# A nanobody against an actinomycete SnoaL-like protein

The starting design was a nanobody (VHH) that sat against a SnoaL-like domain-containing protein from Actinomycetes, using its CDR3 loop and one face of its framework.

Target: MTIQEARRRLEQYFAEHPPALSGQLYIGSEWWEDADDYLPYWGAREYIVDGRLEFNRMDNLAIFIDKRTGEVRREYFTPNFDKIAGMTRVDAPDA

Starting nanobody: QVQLQESGGGLVQAGGSLRLSCTYSGQIFSPFNLGWFRQAPGKERETVATILDNQPNTQYADAVKGRFTISRDNAKDTVYLEMNSLKPEDTAVYYCASVERIKGMIVITNWGQGTQVTVSS

Computed backbone of the complex, before any changes:
């Protein structure tokens, strides 16, 4: 699937499963990828756009989107540090 | 795994000062990044300040900028939070935690047990 299809899938996922956030949901334009998955950058707009540190997420939640199936997987960052560290940047602009 | 112990909390009058300490021990790898967090009664825990093991290395929540200073003494395996010009709204349990910065995110890896700070008016 394309990065734009993945962004739409994530938007639909959050509409159906609203995240627990202190602040306004924002999906960033800088994402990460490896051979199998996209890793979206998302959180509170107050943190991502405005740099207000008190709004960063503390939930240890990583969302992966499978590039072949579009499956959205909820995982923890910490067991996945090696995978995430090896991912490369991909642009996911809001259309 | 890293272990974190906070100390230095207490009761202080508005306008006063307090220094919190966080002593860390156990398995420590570089870079080793730390933060202070707080939770007021009935509120969600929030980030107060972070100190990263590289440059530039300190960041603060807007509500504490200019009043709080995070610092590190690696010779003592300790991170400090110097709190000045304290206000009643600073009343909270303060937590030290180890963090990892990865792909633009701050991810908490280990929490301390917390220390109470109470600022009376």
């Amino acid at each position: 699937m394309t990065i734009q299809e993945a962004r739409r899938r994530l938007e639909q996922y959050f509409a159906e499963h609203p995240p627990a956030l202190s602040g306004q949901l924002y999906i960033g334009s800088e994402w990460w990828e490896d051979a199998d998955d996209y890793l979206p950058y998302w959180g509170a707009r107050e943190y991502i756009v405005d740099g207000r540190l008190e709004f960063n997420r503390m939930d240890n939640l990583a969302i992966f989107i499978d590039k072949r199936t579009g499956e959205v997987r909820r995982e923890y960052f910490t067991p996945n540090f090696d995978k995430i560290a090896g991912m490369t940047r991909v642009d996911a602009p809001d259309a | 795994q890293v272990q974190l112990q906070e100390s230095g909390g207490g009761l202080v009058q508005a306008g006063g000062s307090l220094r919190l300490s966080c002593t860390y021990s156990g398995q420590i790898f570089s870079p080793f990044n730390l933060g202070w967090f707080r939770q007021a009664p009935g509120k969600e825990r929030e980030t107060v300040a972070t100190i990263l093991d590289n440059q530039p290395n300190t960041q603060y929540a807007d509500a504490v900028k200019g009043r709080f200073t995070i610092s590190r003494d690696n010779a003592k395996d300790t991170v400090y939070l110097e709190m000045n010009s304290l206000k009643p709204e600073d009343t909270a349990v303060y937590y030290c935690a180890s963090v990892e910065r990865i792909k633009g995110m701050i991810v908490i890896t280990n929490w301390g047990q917390g220390t109470q700070v109470t600022v009376s008016s």

CDR3 laid I102, M105 and V107 across an aromatic surface formed by target Y41, F77 and F81, while K103 hydrogen-bonded to the backbone of target A85 and M87. Binder F37, R45 and I108 surrounded target M58, and binder D62 formed a salt bridge with target R52.

Numbering is sequential along each chain, not an antibody scheme, and residues belong to the binder unless marked as the target's. Every structure and binding effect here is a computed estimate, presumably sensible but never measured. Each variant was built on the best design so far, called the template.

## CDR3 and the aromatic surface

The first variant combined I102->W and I108->D. I102 had touched target F77, F81, I84 and A85, and I108 had rested on target M58. Predicted affinity was far lower. No reliable pose emerged, so excess bulk at 102 and a charge beside methionine were only possible explanations.

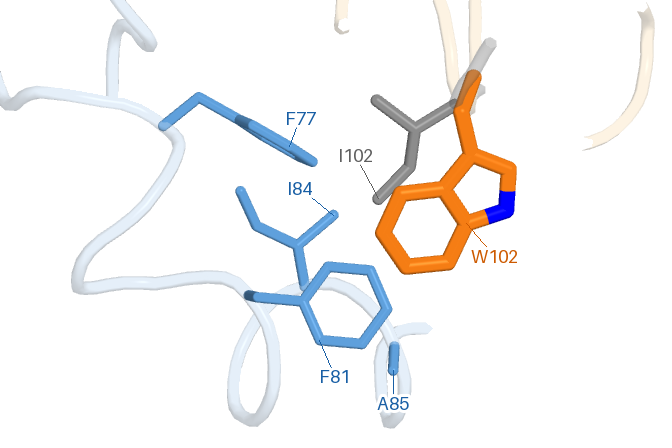
I102->W near target F77, F81, I84 and A85, with the old side chain gray, the new one orange and target residues blue. Throughout, dashed lines are the polar contacts of just the one model drawn; only those that persist from model to model count as bonds in the text.

E100->R and M105->F changed a glutamate lying against target F81 and a methionine touching target Y41 and F77. The modelled interaction got stronger, and this became the template. R100 kept the same partner, F105 additionally reached target L39, and I108 gained a backbone hydrogen bond to target N60. The ring plausibly filled the hydrophobic patch better, though neither change was tested alone.

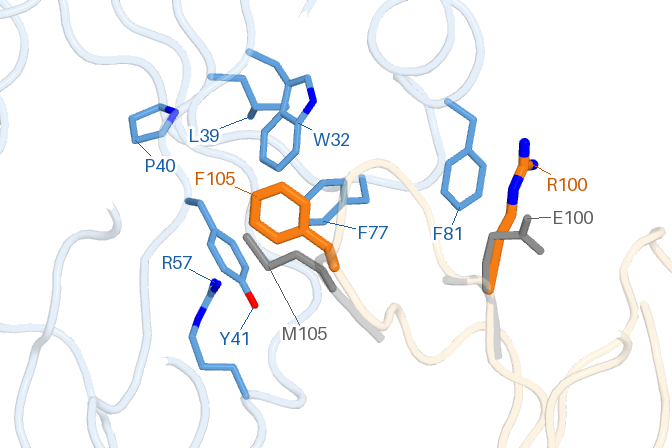
M105->F and E100->R with target L39, Y41, F77 and F81.

Next came I102->V and V107->T. I102 had contacted target F81, I84 and A85, and V107 target N60, F77 and F81. The variant ranked far worse. V102 traded target A85 for F77, and T107 kept only target F77. A hydroxyl probably suited this greasy surface poorly.

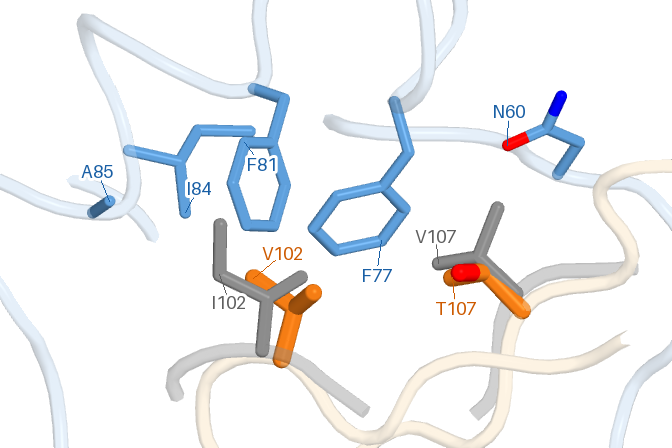
I102->V and V107->T with target N60, F77, F81, I84 and A85.

R100->S and F105->I shrank the residue on target F81 and the ring against target L39, Y41 and F77. The result was a predicted loss. S100 still touched target F81, but I105 fell short of target L39, suggesting that the ring's reach mattered.

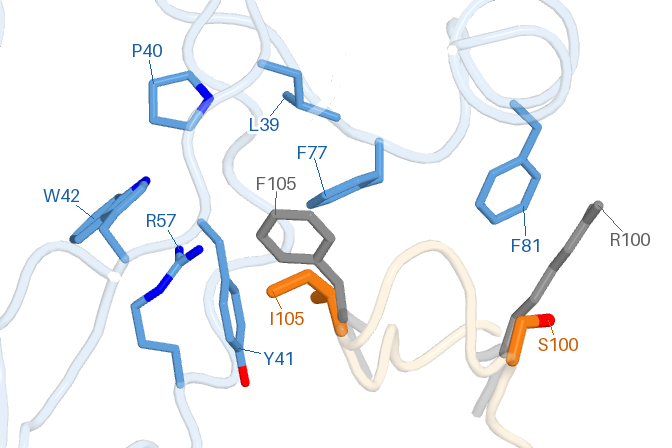
F105->I and R100->S with target L39, Y41, F77 and F81.

## Around target N56 and the CDR3 tip

T50->G, in CDR2, was paired with I106->L. T50 had only grazed target L53, as I106 had target Y47, N56 and R57. This variant was predicted to bind more weakly. G50 remained marginal, and L106 met target M58 while R45 lost it. These contacts offered no clear explanation.

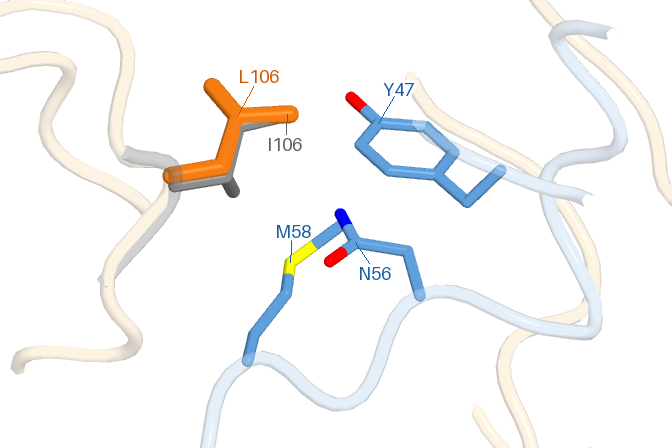
I106->L with target Y47, N56 and M58.

I102->T and I108->T replaced the isoleucine on target F81, I84 and A85 and the one on target M58. Predicted affinity hardly moved, and the template stayed. T102 touched target F77, F81 and I84, while T108 remained against target M58 and hydrogen-bonded to its backbone. The new bonding may have offset lost hydrophobic surface.

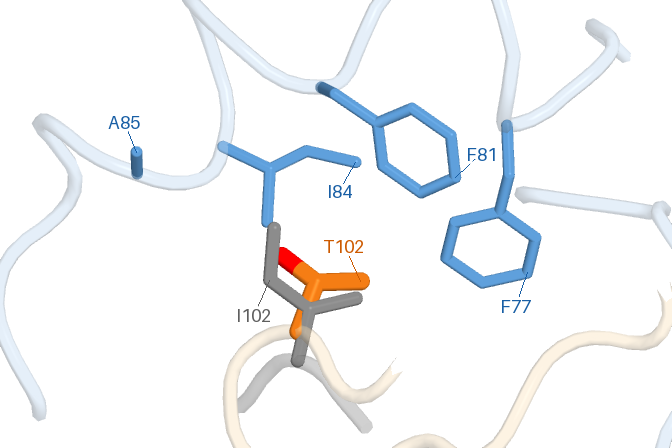
I102->T with target F77, F81, I84 and A85.

G104->R was combined with I106->L. The glycine had only brushed target Y41, and I106 still lay loosely by target Y47, N56 and R57. The pair ranked better and was carried forward. R104 stretched along target W32 and Y41 and formed a salt bridge with target E30, while the L106 backbone bonded to target N56. Filling a nearly empty site was the likelier source of the gain, although the two changes were not separated.

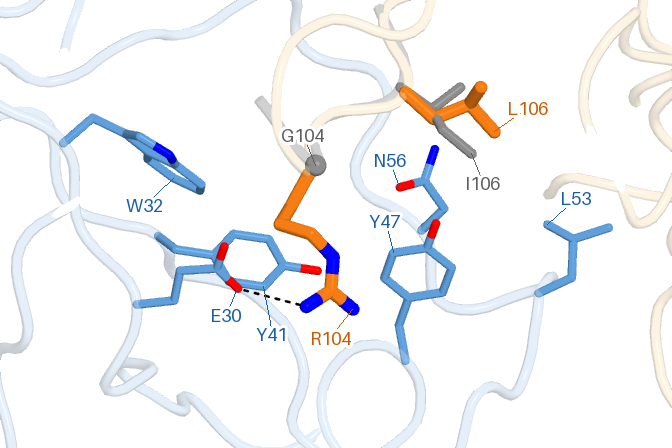
G104->R and I106->L with target E30, W32, Y41 and N56.

Q59->W and R104->E altered a CDR2 glutamine that skimmed target L53 and the arginine paired with target E30. The modelled interaction got much weaker. E104 retained target W32 and Y41 but placed its negative charge near target E30. W59 met target L53 and E54, which T47 and A61 lost. Charge repulsion and a disturbed framework could both have contributed.

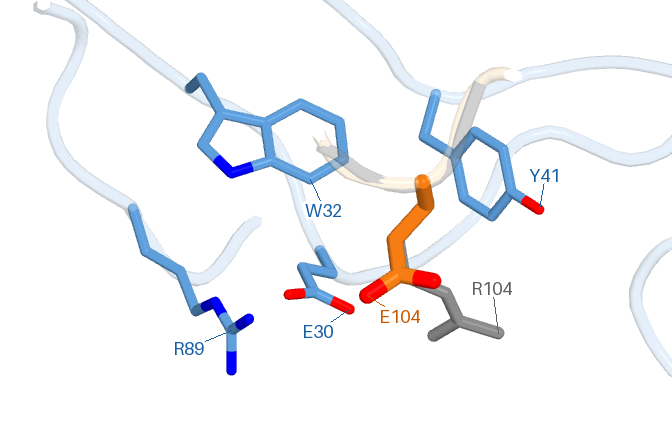
R104->E with target E30, W32, Y41 and R89.

I102->V was then tried alone, trimming the side chain on target F81, I84 and A85. The ranking was essentially unchanged, and isoleucine stayed. Valine kept the same partners, which pointed to V107->T as the likely cause of the earlier large loss.

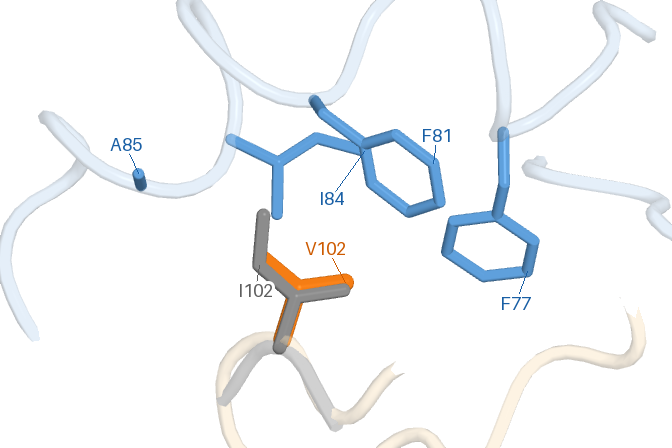
I102->V with target F77, F81, I84 and A85.

## Along the CDR3 loop

R101->L and V107->L changed an arginine with no steady partner and the valine on target F77 and F81. Predicted affinity was similar, so neither was kept. L101 also stayed unengaged. L107 held both rings and added target N60, while T109 lost target F81. Position 107 apparently tolerated a larger nonpolar side chain.

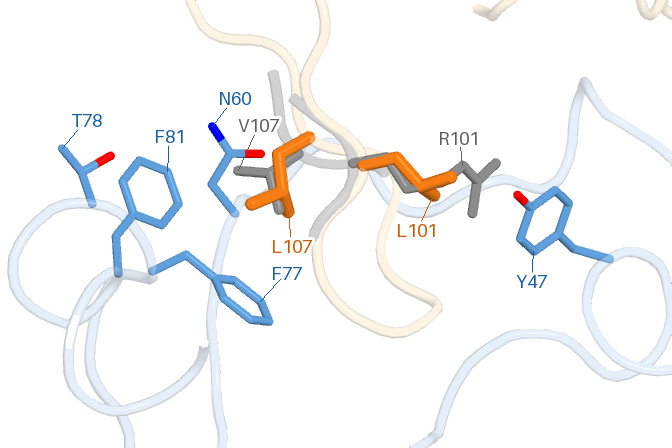
V107->L and R101->L with target Y47, N60, F77 and F81.

I102->V returned alongside F105->L. I102 had touched target F81, I84 and A85, and F105 by now target W32, L39, Y41 and F77. The variant ranked worse. V102 preserved its contacts, but L105 lost target W32 and L39. Since valine alone had been neutral, removing the ring was the probable cause.

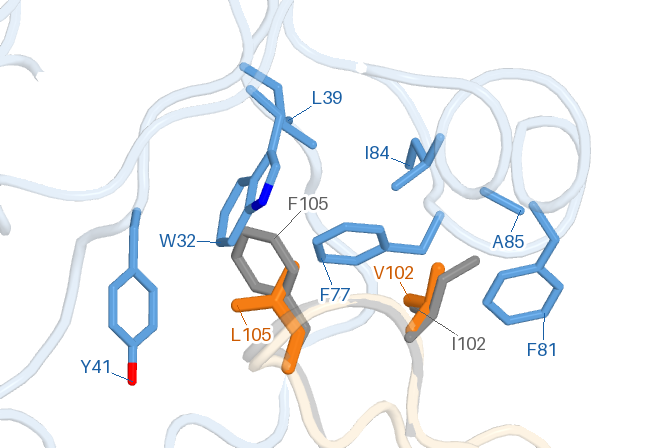
F105->L and I102->V with target W32, L39, Y41, F77, F81 and I84.

R100->I and L106->M replaced the arginine on target F81 and the leucine whose backbone bonded to target N56. The modelled interaction held steady, leaving the template in place. I100 still met target F81, and M106 leaned on target N56, so arginine's charge seemed dispensable.

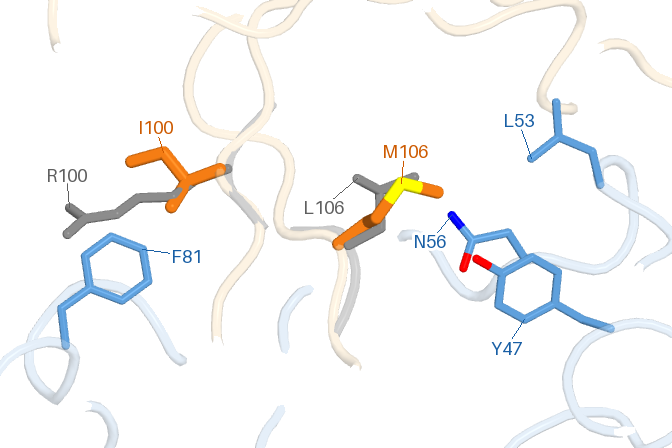
L106->M and R100->I with target Y47, L53, N56 and F81.

R100->F, on its own, changed that same neighbor of target F81. There was no appreciable predicted gain or loss, and arginine remained. F100 kept the contact, while a backbone hydrogen bond appeared at I108 and another vanished at L106. Pairing two rings apparently offered no advantage here.

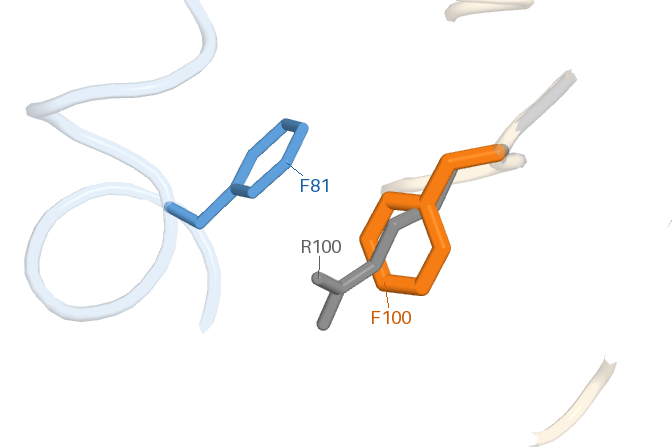
R100->F with target F81.

K103->P and R104->S came together. K103 had lain against target W32, I84 and A85 while bonding to the target backbone, and R104 had spanned target E30, W32 and Y41. A large predicted loss followed. P103 lacked the hydrogen bonds, and S104 touched only target Y41. Losing these polar anchors probably hurt, and proline may also have strained the loop.

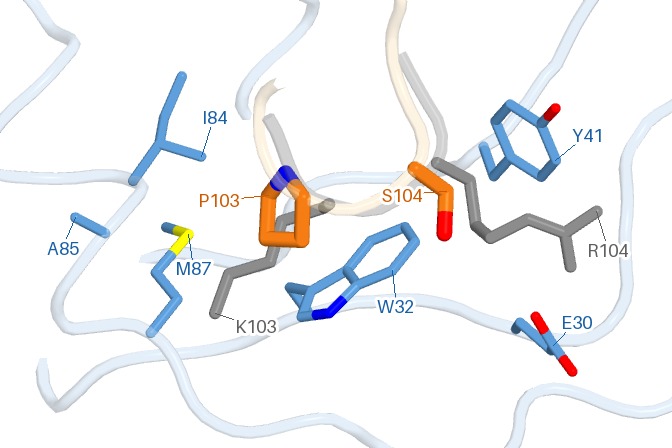
K103->P and R104->S with target E30, W32, Y41, I84, A85 and M87.

F105->K and L106->T replaced the ring on target W32, L39, Y41 and F77 and the leucine bonded to target N56. The variant ranked level with the template and was not adopted. K105 kept target F77 and hydrogen-bonded to the backbone of target D59, despite lying against the positive target R57. T106 bonded to target N56, and R101 to target Y47. These polar contacts may have compensated for the ring.

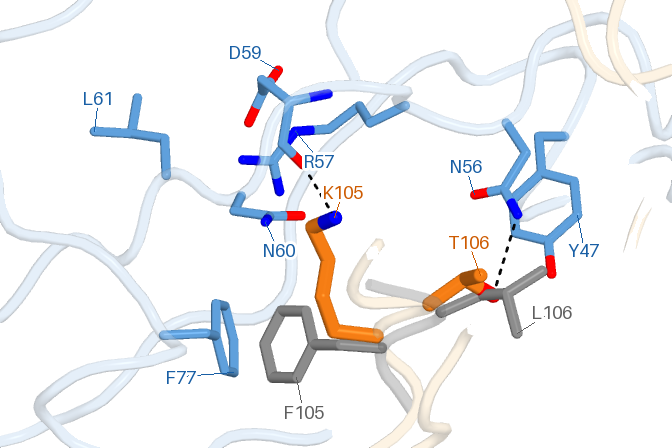
F105->K and L106->T with target Y47, N56, R57, D59 and F77.

## The sites at target M58 and E30

V99->I lengthened a residue at the base of CDR3 that had made no lasting target contact. It was predicted to bind more tightly and became the template. I99 reached target M58, which R45 released. E44 gained a salt bridge with target R57 and T47 a hydrogen bond to the backbone of target N56, although L106 lost its bond to that residue and V107 left target F81. The extra carbon probably improved the fit around the methionine and resettled the framework.

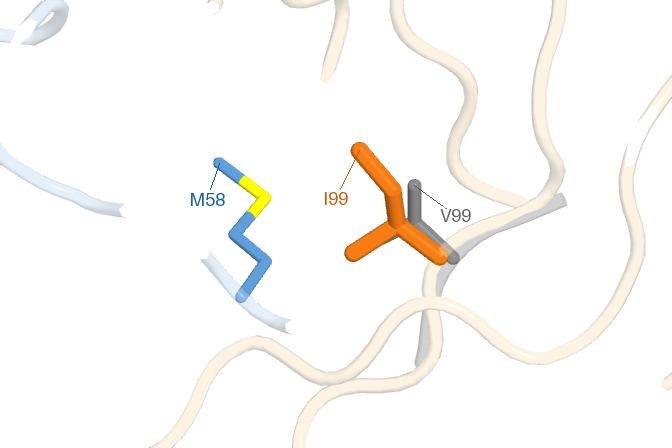
V99->I with target M58.

R100->Y and L106->V changed residues that now rested on target F81 and M58, respectively. Predicted affinity was lower. Y100 kept its partner, but V106 only skimmed target Y47 and N56, and I99 also lost target M58. With phenylalanine already tolerated at 100, looser packing around the methionine seemed the likelier reason.

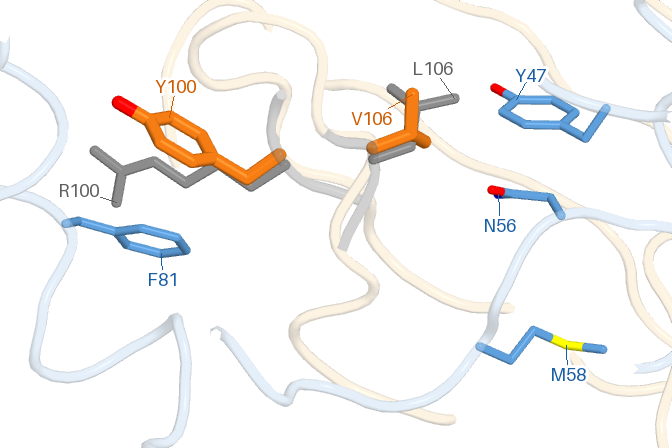
L106->V and R100->Y with target Y47, N56, M58 and F81.

I99->L moved the branch point of a side chain touching target M58. The ranking barely shifted, and isoleucine was retained. Leucine made the same contact, suggesting that reach mattered more than exact shape.

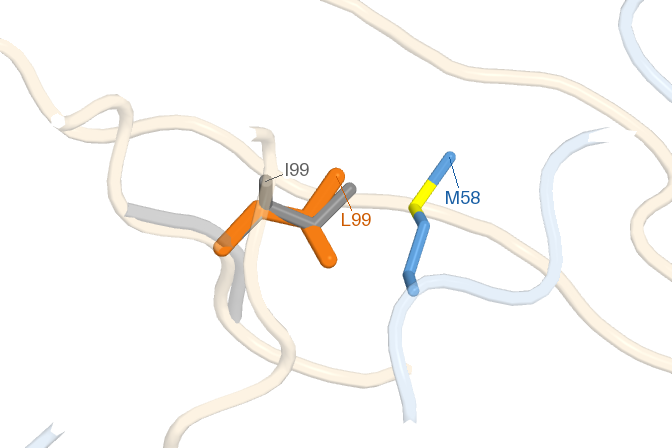
I99->L with target M58.

R104->Y replaced the arginine that covered target W32 and Y41 and paired with target E30. Predicted affinity was comparable, so the template stood. Tyrosine touched the same residues and hydrogen-bonded to target E30, apparently an adequate substitute for the salt bridge.

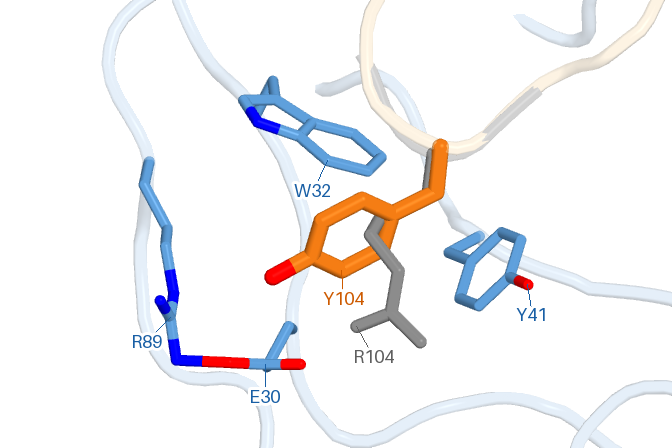
R104->Y with target E30, W32, Y41 and R89.

## The whole interface

The best design carried V99->I, E100->R, G104->R, M105->F and I106->L. It ranked far better than the start, and its interface was predicted with confidence.

Final nanobody: QVQLQESGGGLVQAGGSLRLSCTYSGQIFSPFNLGWFRQAPGKERETVATILDNQPNTQYADAVKGRFTISRDNAKDTVYLEMNSLKPEDTAVYYCASIRRIKRFLVITNWGQGTQVTVSS

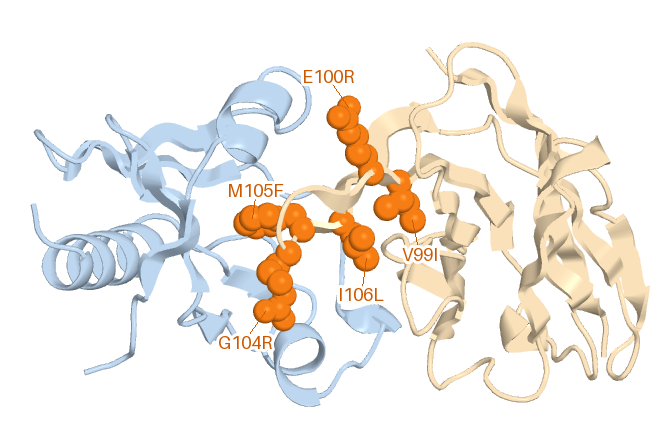
The final complex, with the target pale blue, the binder pale orange and side chains that differ from the start as orange spheres.

The predictions favored a CDR3 that covered the target's aromatic surface and anchored its edge with polar bonds. Position 104 did best with a large residue able to lie on target W32 and Y41 and bond to target E30, either arginine or tyrosine. At 105, phenylalanine was preferred to aliphatic residues, though lysine paired with T106 matched it. Isoleucine or leucine suited 99, joining F37, L106 and I108 around target M58. The predictions also favored isoleucine or valine at 102, a nonpolar residue at 107, and keeping K103 with its bonds to the target backbone. Position 100 was comparatively permissive.

The changes to avoid all came from paired variants, so each remained an inference: an acid facing target E30 or M58, tryptophan at 59 or 102, glycine at 50, proline at 103, serine at 104, threonine at 107, and trimming that loosened the enclosure of target M58.